Antibody Fv variants against a Thermomonosporaceae DUF3562 protein

The surface covered by this antibody Fv was a short loop and the adjoining helices of a DUF3562 domain-containing protein from Thermomonosporaceae, where hydrophobic side chains lay among arginines and acidic residues.

Target sequence: MDTAAREKTAMNEVTARLMKAYGDTHGADEVAEAVSAIHHRFDGRPVRDFVPILVERDARRALSG

Starting Fv: VH: QLQLQESGPGLVKPSETLTLTCTVSGGSNELDFQVWVWIRQPPGKGLEWIGHIADVGETNYNPSLKSRVTVSVDTSKNQFSLKLNSVAATDTALYYCARTFLSGDAAGMDIWGQGTLVTVSS VL: QSALTQPASVSGSPGQSITISCTGTSSNVGLSDGVSWYQQHPGKAPELMIYKVSTRPSGVSDRFSGSKSGNTASLTISGLQAEDEADYYCSSITSSGVTVFGGGTKLTVL

The two are predicted to dock like this:
Amino acid sequence: MDTAAREKTAMNEVTARLMKAYGDTHGADEVAEAVSAIHHRFDGRPVRDFVPILVERDARRALSG
Amino acid sequence: QLQLQESGPGLVKPSETLTLTCTVSGGSNELDFQVWVWIRQPPGKGLEWIGHIADVGETNYNPSLKSRVTVSVDTSKNQFSLKLNSVAATDTALYYCARTFLSGDAAGMDIWGQGTLVTVSS
Amino acid sequence: QSALTQPASVSGSPGQSITISCTGTSSNVGLSDGVSWYQQHPGKAPELMIYKVSTRPSGVSDRFSGSKSGNTASLTISGLQAEDEADYYCSSITSSGVTVFGGGTKLTVL
Repeated sequence: MDTAAREKTAMNEVTARLMKAYGDTHGADEVAEAVSAIHHRFDGRPVRDFVPILVERDARRALSG
Repeated sequence: QLQLQESGPGLVKPSETLTLTCTVSGGSNELDFQVWVWIRQPPGKGLEWIGHIADVGETNYNPSLKSRVTVSVDTSKNQFSLKLNSVAATDTALYYCARTFLSGDAAGMDIWGQGTLVTVSS
Repeated sequence: QSALTQPASVSGSPGQSITISCTGTSSNVGLSDGVSWYQQHPGKAPELMIYKVSTRPSGVSDRFSGSKSGNTASLTISGLQAEDEADYYCSSITSSGVTVFGGGTKLTVL
């Protein structure tokens, strides 16, 4: 499984966990938009392995408001 | 403060499977979003990264070991584990577990266990 | 064979500055700021001295500094002290997300 496919799979799992945690309070579209916006901040980064972890951390901080 | 402690057998026979466990203790409720690492150091030699696991199961391994190694996490026990199959004398080493501190693109291993010696001998 | 090249040994006198080099490729040291340095005293676990090329974790003396140019990272220790005598390892993250170490440098304080 190549790096892009691994990241896509991990990001789908991040989105699913955040939907479970915040979907009732923020709605599914807002959760998806937050994840996408935060994930985009890492576009062009040369090292990708930690991107899903960092996106989940930052999205949880943003959605906990 | 967060502490790591390796445990497992000190002696393993060739061709058998080595299993090591790292117990995470003393940390606060901030164990999420961590990357847990196994490193080894053969006697008198340098450090070799074995692999890592993120809390939610994302793994990456040293290509030279990938066919024989599995790292896993058990969050209910605050533990992560190393399984190395088909060991040989060249797997004799001091084995460390560590935590990775993440900052941007950077990852540094800022907390280490004290290490456990594993000898592979008949 | 180590993915990152370090000198096998370096020596200096108390009070001097010394520099340890760590040379890799554009796929690791040159790829990103994912470069770290570790100090290891005999019989002890490694300790993180520098991460992100030049950042010191809390509690690490400002005598330790790091830099990078191209594919070579450097650790500089100023005001050399006897307790700085140890093995030093650099590390980097590759384009495939793998962590690699240098072969280590033994620092002797004369």

All structures were computed, and each change in binding reflects how a structure prediction model rated that variant's interface, with nothing measured. HC and LC mark the binder's heavy and light chains, each numbered sequentially. Residues without a chain label belong to the target.

At the start, the HC loops covered the target's helical stretch from Phe50 to Arg60 and reached Arg45 and Asp49 in the preceding loop. The LC rested on Pro46 and Val47 of that loop. Each candidate was made from, and compared with, the best design so far, called the parent sequence.

Candidate 1. With HC Ala107Ile + LC Leu31Tyr + LC Ile93Lys, predicted affinity fell, and the parent sequence was kept. HC Ala107 in CDR-H3 had lain against Phe50, LC Leu31 against Pro46 and Val47, and LC Ile93 against Val47. The variant could not be placed reliably, so its contacts were unknown. Added bulk or a charge on this nonpolar patch may have been responsible.

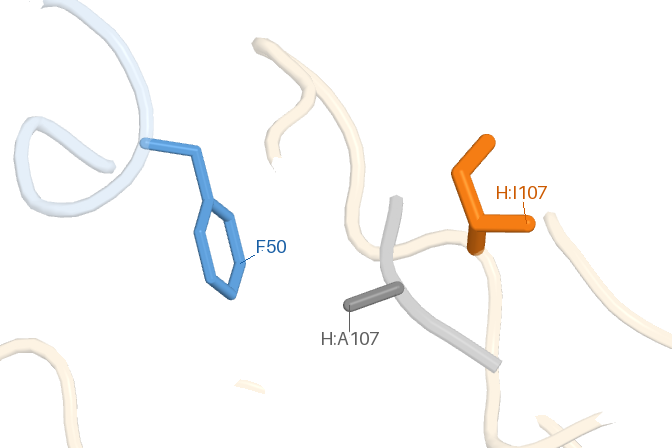
HC Ala107Ile laid onto the parent's pose near target Phe50, with the old side chain gray, the new one orange and target residues blue. Each close-up shows one of several predicted models, with close polar atoms joined by dashes; the text counts only contacts that most of the models share.

Candidate 2. HC Ala107Tyr + LC Gly34Leu raised predicted affinity and became the parent sequence. HC Tyr107 met Phe50 as the alanine had, while LC Leu34 in CDR-L1 reached Val47, where glycine had made no stable contact. HC Leu102 also gained a backbone hydrogen bond to Arg57. Fuller cover of the hydrophobic patch was a plausible cause, although neither replacement was tested alone.

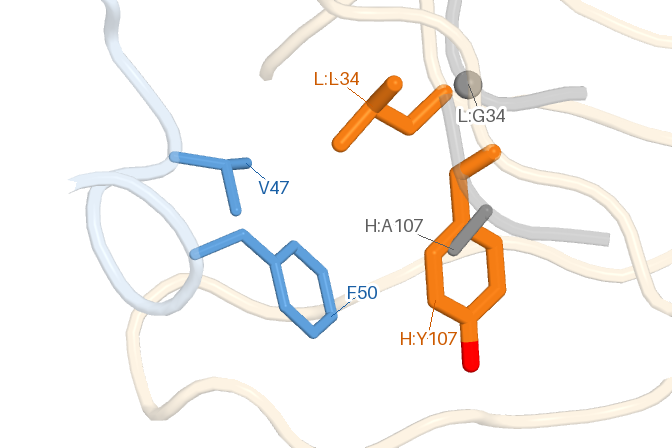
HC Ala107Tyr and LC Gly34Leu with target Val47 and Phe50.

Candidate 3. Predicted affinity fell with HC Phe33Asp + LC Thr94Tyr, and neither was retained. The ring of HC Phe33 in CDR-H1 had spanned Ile53, Glu56, Arg57 and Arg60, whereas LC Thr94 only grazed Val47. No dependable pose emerged, but a short, charged aspartate would be expected to replace that broad packing poorly.

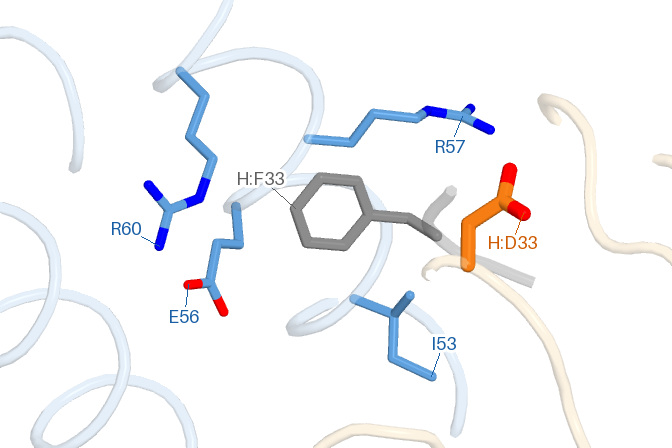
HC Phe33Asp with target Ile53, Glu56, Arg57 and Arg60.

Candidate 4. HC Asp105Val + LC Ser96Asp + LC Gly97Lys sent predicted affinity sharply down and was set aside. HC Asp105 had rested against Arg45, and both CDR-L3 residues had lightly touched Asp49. The new binding geometry was uncertain. Removing an acid beside Arg45, adding one near Asp49 and losing a flexible glycine were all possible costs.

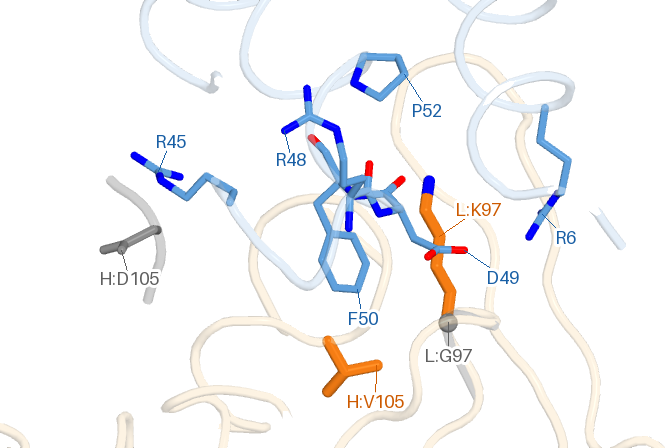
HC Asp105Val and LC Gly97Lys laid onto the parent's pose, with target residues including Arg45, Arg48 and Asp49.

Candidate 5. For HC Phe33Asp + HC Thr59Gln, predicted affinity dropped, leaving the parent sequence in place. HC Thr59 in CDR-H2 had only brushed Arg6, and the model settled on no clear arrangement for the variant. Sharing a replacement with candidate 3 made the loss of the aromatic ring from the helix the likelier cause, without isolating it.

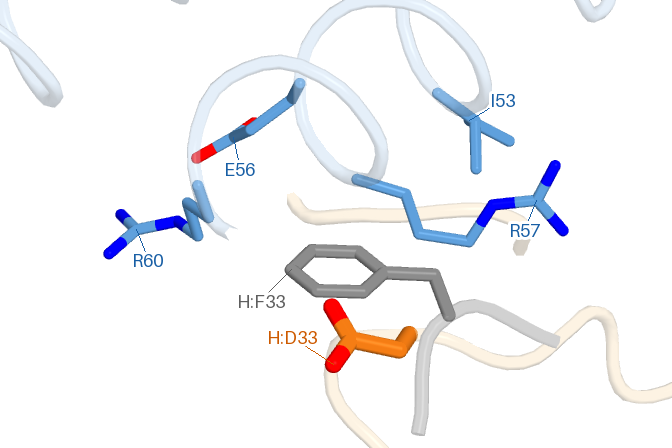
HC Phe33Asp laid onto the parent's pose beside target Ile53, Glu56, Arg57 and Arg60.

Candidate 6. HC Gly104Ser + LC Ser32Tyr lowered predicted affinity and was not carried forward. HC Gly104 in CDR-H3 had made glancing contact with Leu54 and Arg57, as had LC Ser32 with Pro46 and Val47. With no trustworthy pose for the variant, these marginal contacts did not explain the fall.

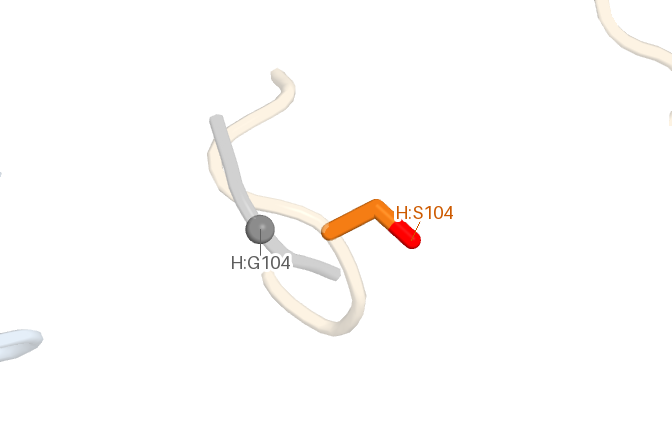
HC Gly104Ser, with no target residue near enough to be drawn.

Candidate 7. After HC Glu30Leu + HC Val56Thr, predicted affinity was essentially unchanged, and the parent sequence stood. HC position 30 made no lasting target contact with either side chain. HC Thr56 leaned on Arg17 as the valine had, consistent with their similar branched shapes.

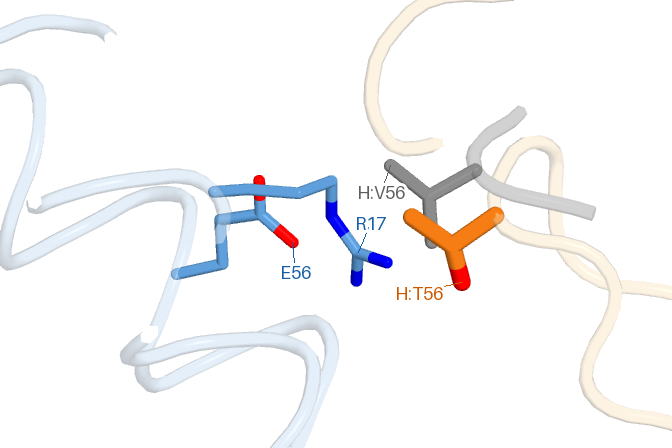
HC Val56Thr with target Arg17 and Glu56.

Candidate 8. HC Thr59Phe + HC Gly104His left predicted affinity about level and was not adopted. Both positions had previously just skimmed the target. HC Phe59 now made a backbone hydrogen bond to Arg6, while HC His104 lay against Phe42, hydrogen-bonded to Asp58 and formed a backbone hydrogen bond to Arg45. The contacts did not reveal why these additions brought no net gain.

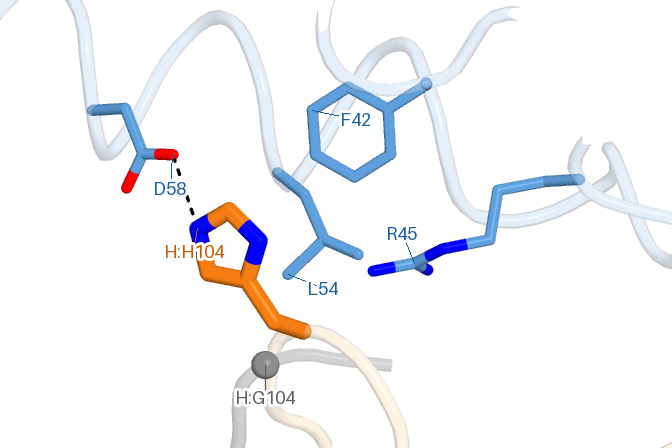
HC Gly104His with target Phe42, Arg45, Leu54 and Asp58.

Candidate 9. With HC Glu58Tyr + HC Thr59Pro, predicted affinity rose sharply, and both CDR-H2 replacements entered the parent sequence. HC Glu58 had sat near the like-charged Glu13. The tyrosine instead settled among Arg6, Ala10, Asp49, Pro52 and Ile53, hydrogen-bonding to the side chain and backbone of Asp49. Backbone hydrogen bonds also appeared from HC Pro59 to Arg6 and from HC Gly104 to Arg45. Exchanging a repelled charge for a ring that could both pack and hydrogen-bond probably helped, and proline may have stiffened the loop, but their shares were not separated.

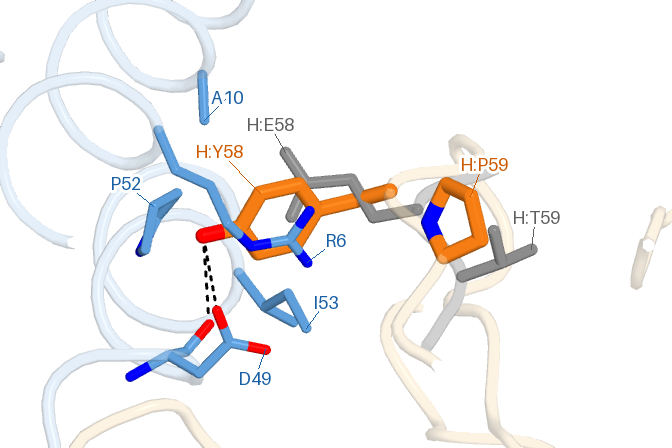
HC Glu58Tyr and HC Thr59Pro with target Arg6, Ala10, Asp49, Pro52 and Ile53.

Candidate 10. Predicted affinity rose with HC Thr100Leu + HC Gly104Asp + HC Tyr107Ala, and all three CDR-H3 replacements were carried forward. HC Leu100 reached Phe50, which the threonine had not engaged, while HC Ala107 gave up the tyrosine's contact there. HC Asp104 kept the backbone bond to Arg45, met Phe42 and formed a salt bridge with Arg57, despite lying close to Asp58. HC Val35 also came against Ile53. Leucine may have taken over the cover of Phe50, and the salt bridge may have outweighed the nearby repulsion.

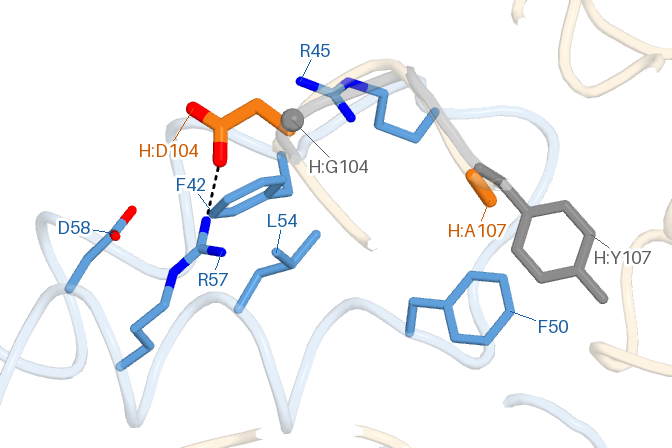
HC Gly104Asp and HC Tyr107Ala with target Phe42, Arg45, Phe50, Leu54, Arg57 and Asp58.

Candidate 11. HC Val56Glu + HC Tyr58Glu reduced predicted affinity, so the parent sequence remained. HC Glu56 stayed against Arg17 and added a salt bridge to it. HC Glu58, however, lost the tyrosine's packing and hydrogen bonds and again faced Glu13, and the bond from HC Pro59 to Arg6 disappeared. The new ion pair apparently could not offset those losses.

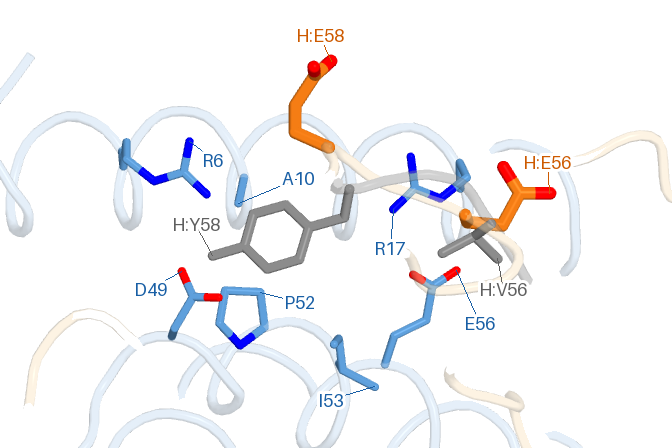
HC Tyr58Glu and HC Val56Glu with target residues including Arg6, Arg17, Asp49 and Ile53.

Candidate 12. Predicted affinity held about steady with HC Phe33Tyr + LC Ser96Glu, which was not taken forward. HC Tyr33 still lay against Glu56, with a backbone hydrogen bond to Arg57 in place of the earlier packing against Arg57 and Arg60. LC Glu96, like the serine, scarcely reached Thr3 and Asp49. Another aromatic ring thus seemed acceptable at HC position 33.

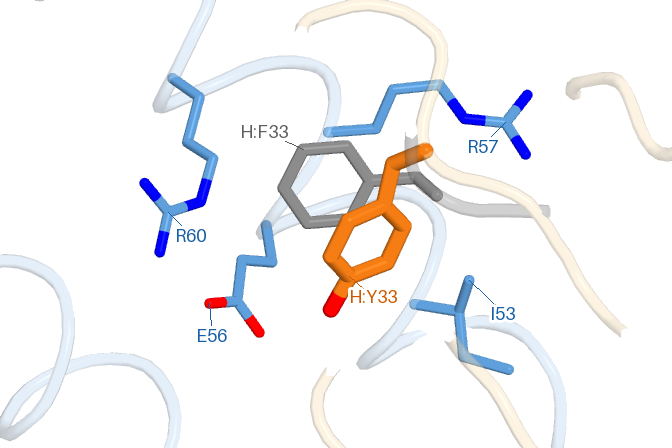
HC Phe33Tyr with target Ile53, Glu56, Arg57 and Arg60.

Candidate 13. HC Asn60Met + HC Leu102Asp produced a large fall in predicted affinity and was dropped. HC Met60 lost the asparagine's hydrogen bond to Asp49 and only brushed that residue and Arg6. HC Asp102 preserved the backbone bond to Arg57 but no longer covered Phe50 and Leu54. HC Val35 shifted from Ile53 to Phe50, and HC Tyr58 traded its contacts with Arg6 and the Asp49 backbone for hydrogen bonds to Arg17 and the Ala10 backbone. Both the lost polar partner and a charge beside the hydrophobic patch could have contributed.

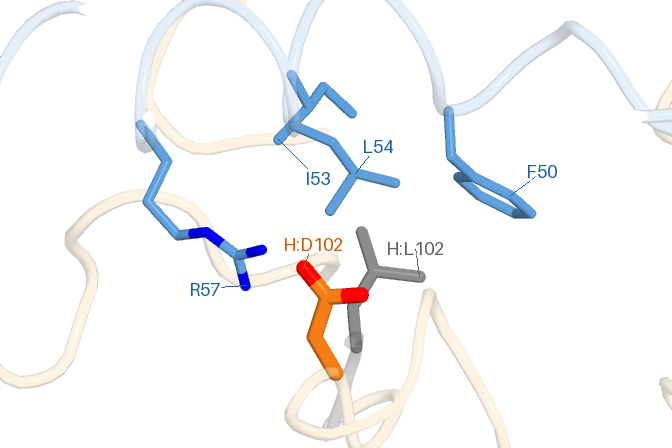
HC Leu102Asp with target Phe50, Ile53, Leu54 and Arg57.

Candidate 14. With HC Tyr58Leu + LC Gly97Tyr, predicted affinity declined, and the parent sequence was kept. HC Leu58 held on to Ala10 and Ile53 but lost Arg6, Pro52 and Asp49. LC Tyr97 spread over Thr3, Val47, Arg48 and Asp49, where glycine had hardly touched. Elsewhere, HC His52 bonded to Asp49 and LC Ile93 met Val47, while HC Val35 left Ile53 and LC Ser95 lost its backbone bond with Arg48. The added contacts seemed insufficient to replace the ring and hydroxyl of HC Tyr58, though the bulkier CDR-L3 may have carried its own cost.

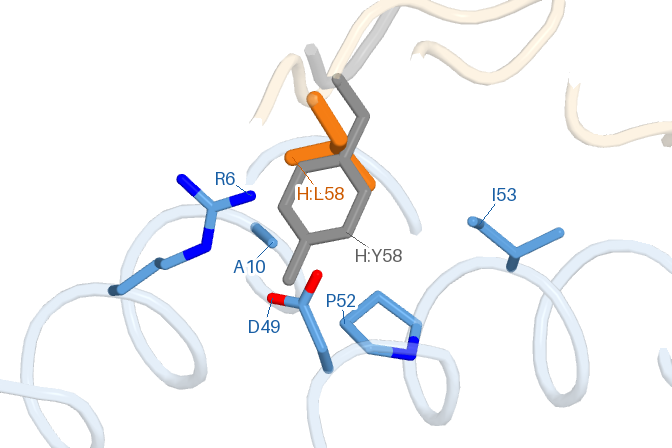
HC Tyr58Leu with target Arg6, Ala10, Asp49, Pro52 and Ile53.

Candidate 15. HC Asp104Gly + LC Leu31Tyr + LC Ser96Asn lowered predicted affinity and was not retained. HC Gly104 kept the backbone bond to Arg45 but lost Phe42 and the Arg57 salt bridge. LC Tyr31 added contact with Val47 and a hydrogen bond to the Pro46 backbone, LC Ser32 reached Pro46, and LC Asn96 stayed peripheral. HC Val35 left Ile53, and HC Tyr58 exchanged Arg6 and the Asp49 backbone for hydrogen bonds to Glu13 and Arg17. Losing the aspartate was a plausible cause, but LC Leu31Tyr had also accompanied the fall in candidate 1.

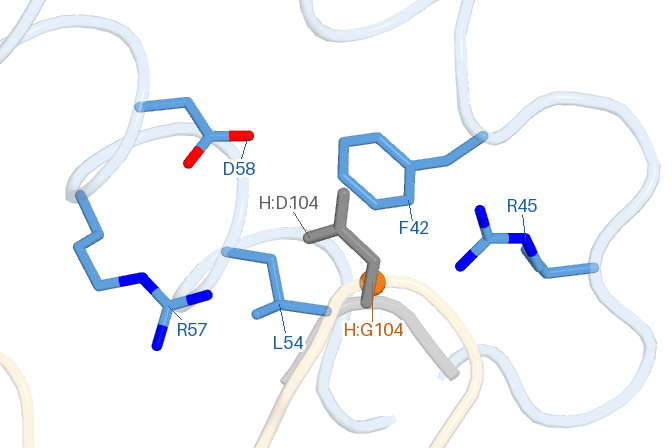
HC Asp104Gly with target Phe42, Arg45, Leu54, Arg57 and Asp58.

Candidate 10 ranked highest overall, with predicted affinity far above that of the starting Fv and a confidently modelled interface. It differed from the start by HC Glu58Tyr + HC Thr59Pro + HC Thr100Leu + HC Gly104Asp + LC Gly34Leu.

Final Fv: VH: QLQLQESGPGLVKPSETLTLTCTVSGGSNELDFQVWVWIRQPPGKGLEWIGHIADVGYPNYNPSLKSRVTVSVDTSKNQFSLKLNSVAATDTALYYCARLFLSDDAAGMDIWGQGTLVTVSS VL: QSALTQPASVSGSPGQSITISCTGTSSNVGLSDLVSWYQQHPGKAPELMIYKVSTRPSGVSDRFSGSKSGNTASLTISGLQAEDEADYYCSSITSSGVTVFGGGTKLTVL

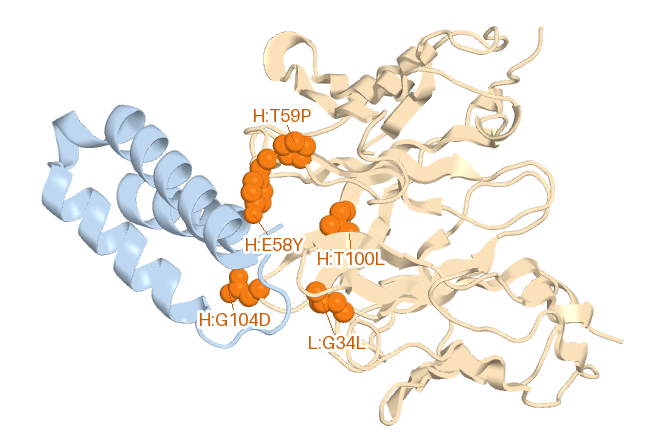
The whole final complex, with the target pale blue, the binder pale orange and side chains that differ from the start as orange spheres.

Because every candidate combined replacements, preferences at single positions remained inferences. The predictions favored nonpolar cover for the target's hydrophobic patch: HC Leu100, HC Leu102, LC Leu34 and LC Ile93 around Phe50, extending to Val47 and Leu54. They also favored an aromatic ring at HC position 33 along the helix, and tyrosine at HC position 58, next to HC Pro59, packing between Ala10 and Ile53. The preferred polar partners were HC Tyr58 and HC Asn60 for Asp49, and HC Asp104 for Arg57.

The predictions disfavored candidates with aspartate in place of HC Phe33 or HC Leu102, or with glutamate or leucine at HC position 58. Removing HC Asp105 while adding charges to CDR-L3 was also a combination to avoid. Extra contacts at the edge did not raise predicted affinity when central ones were lost.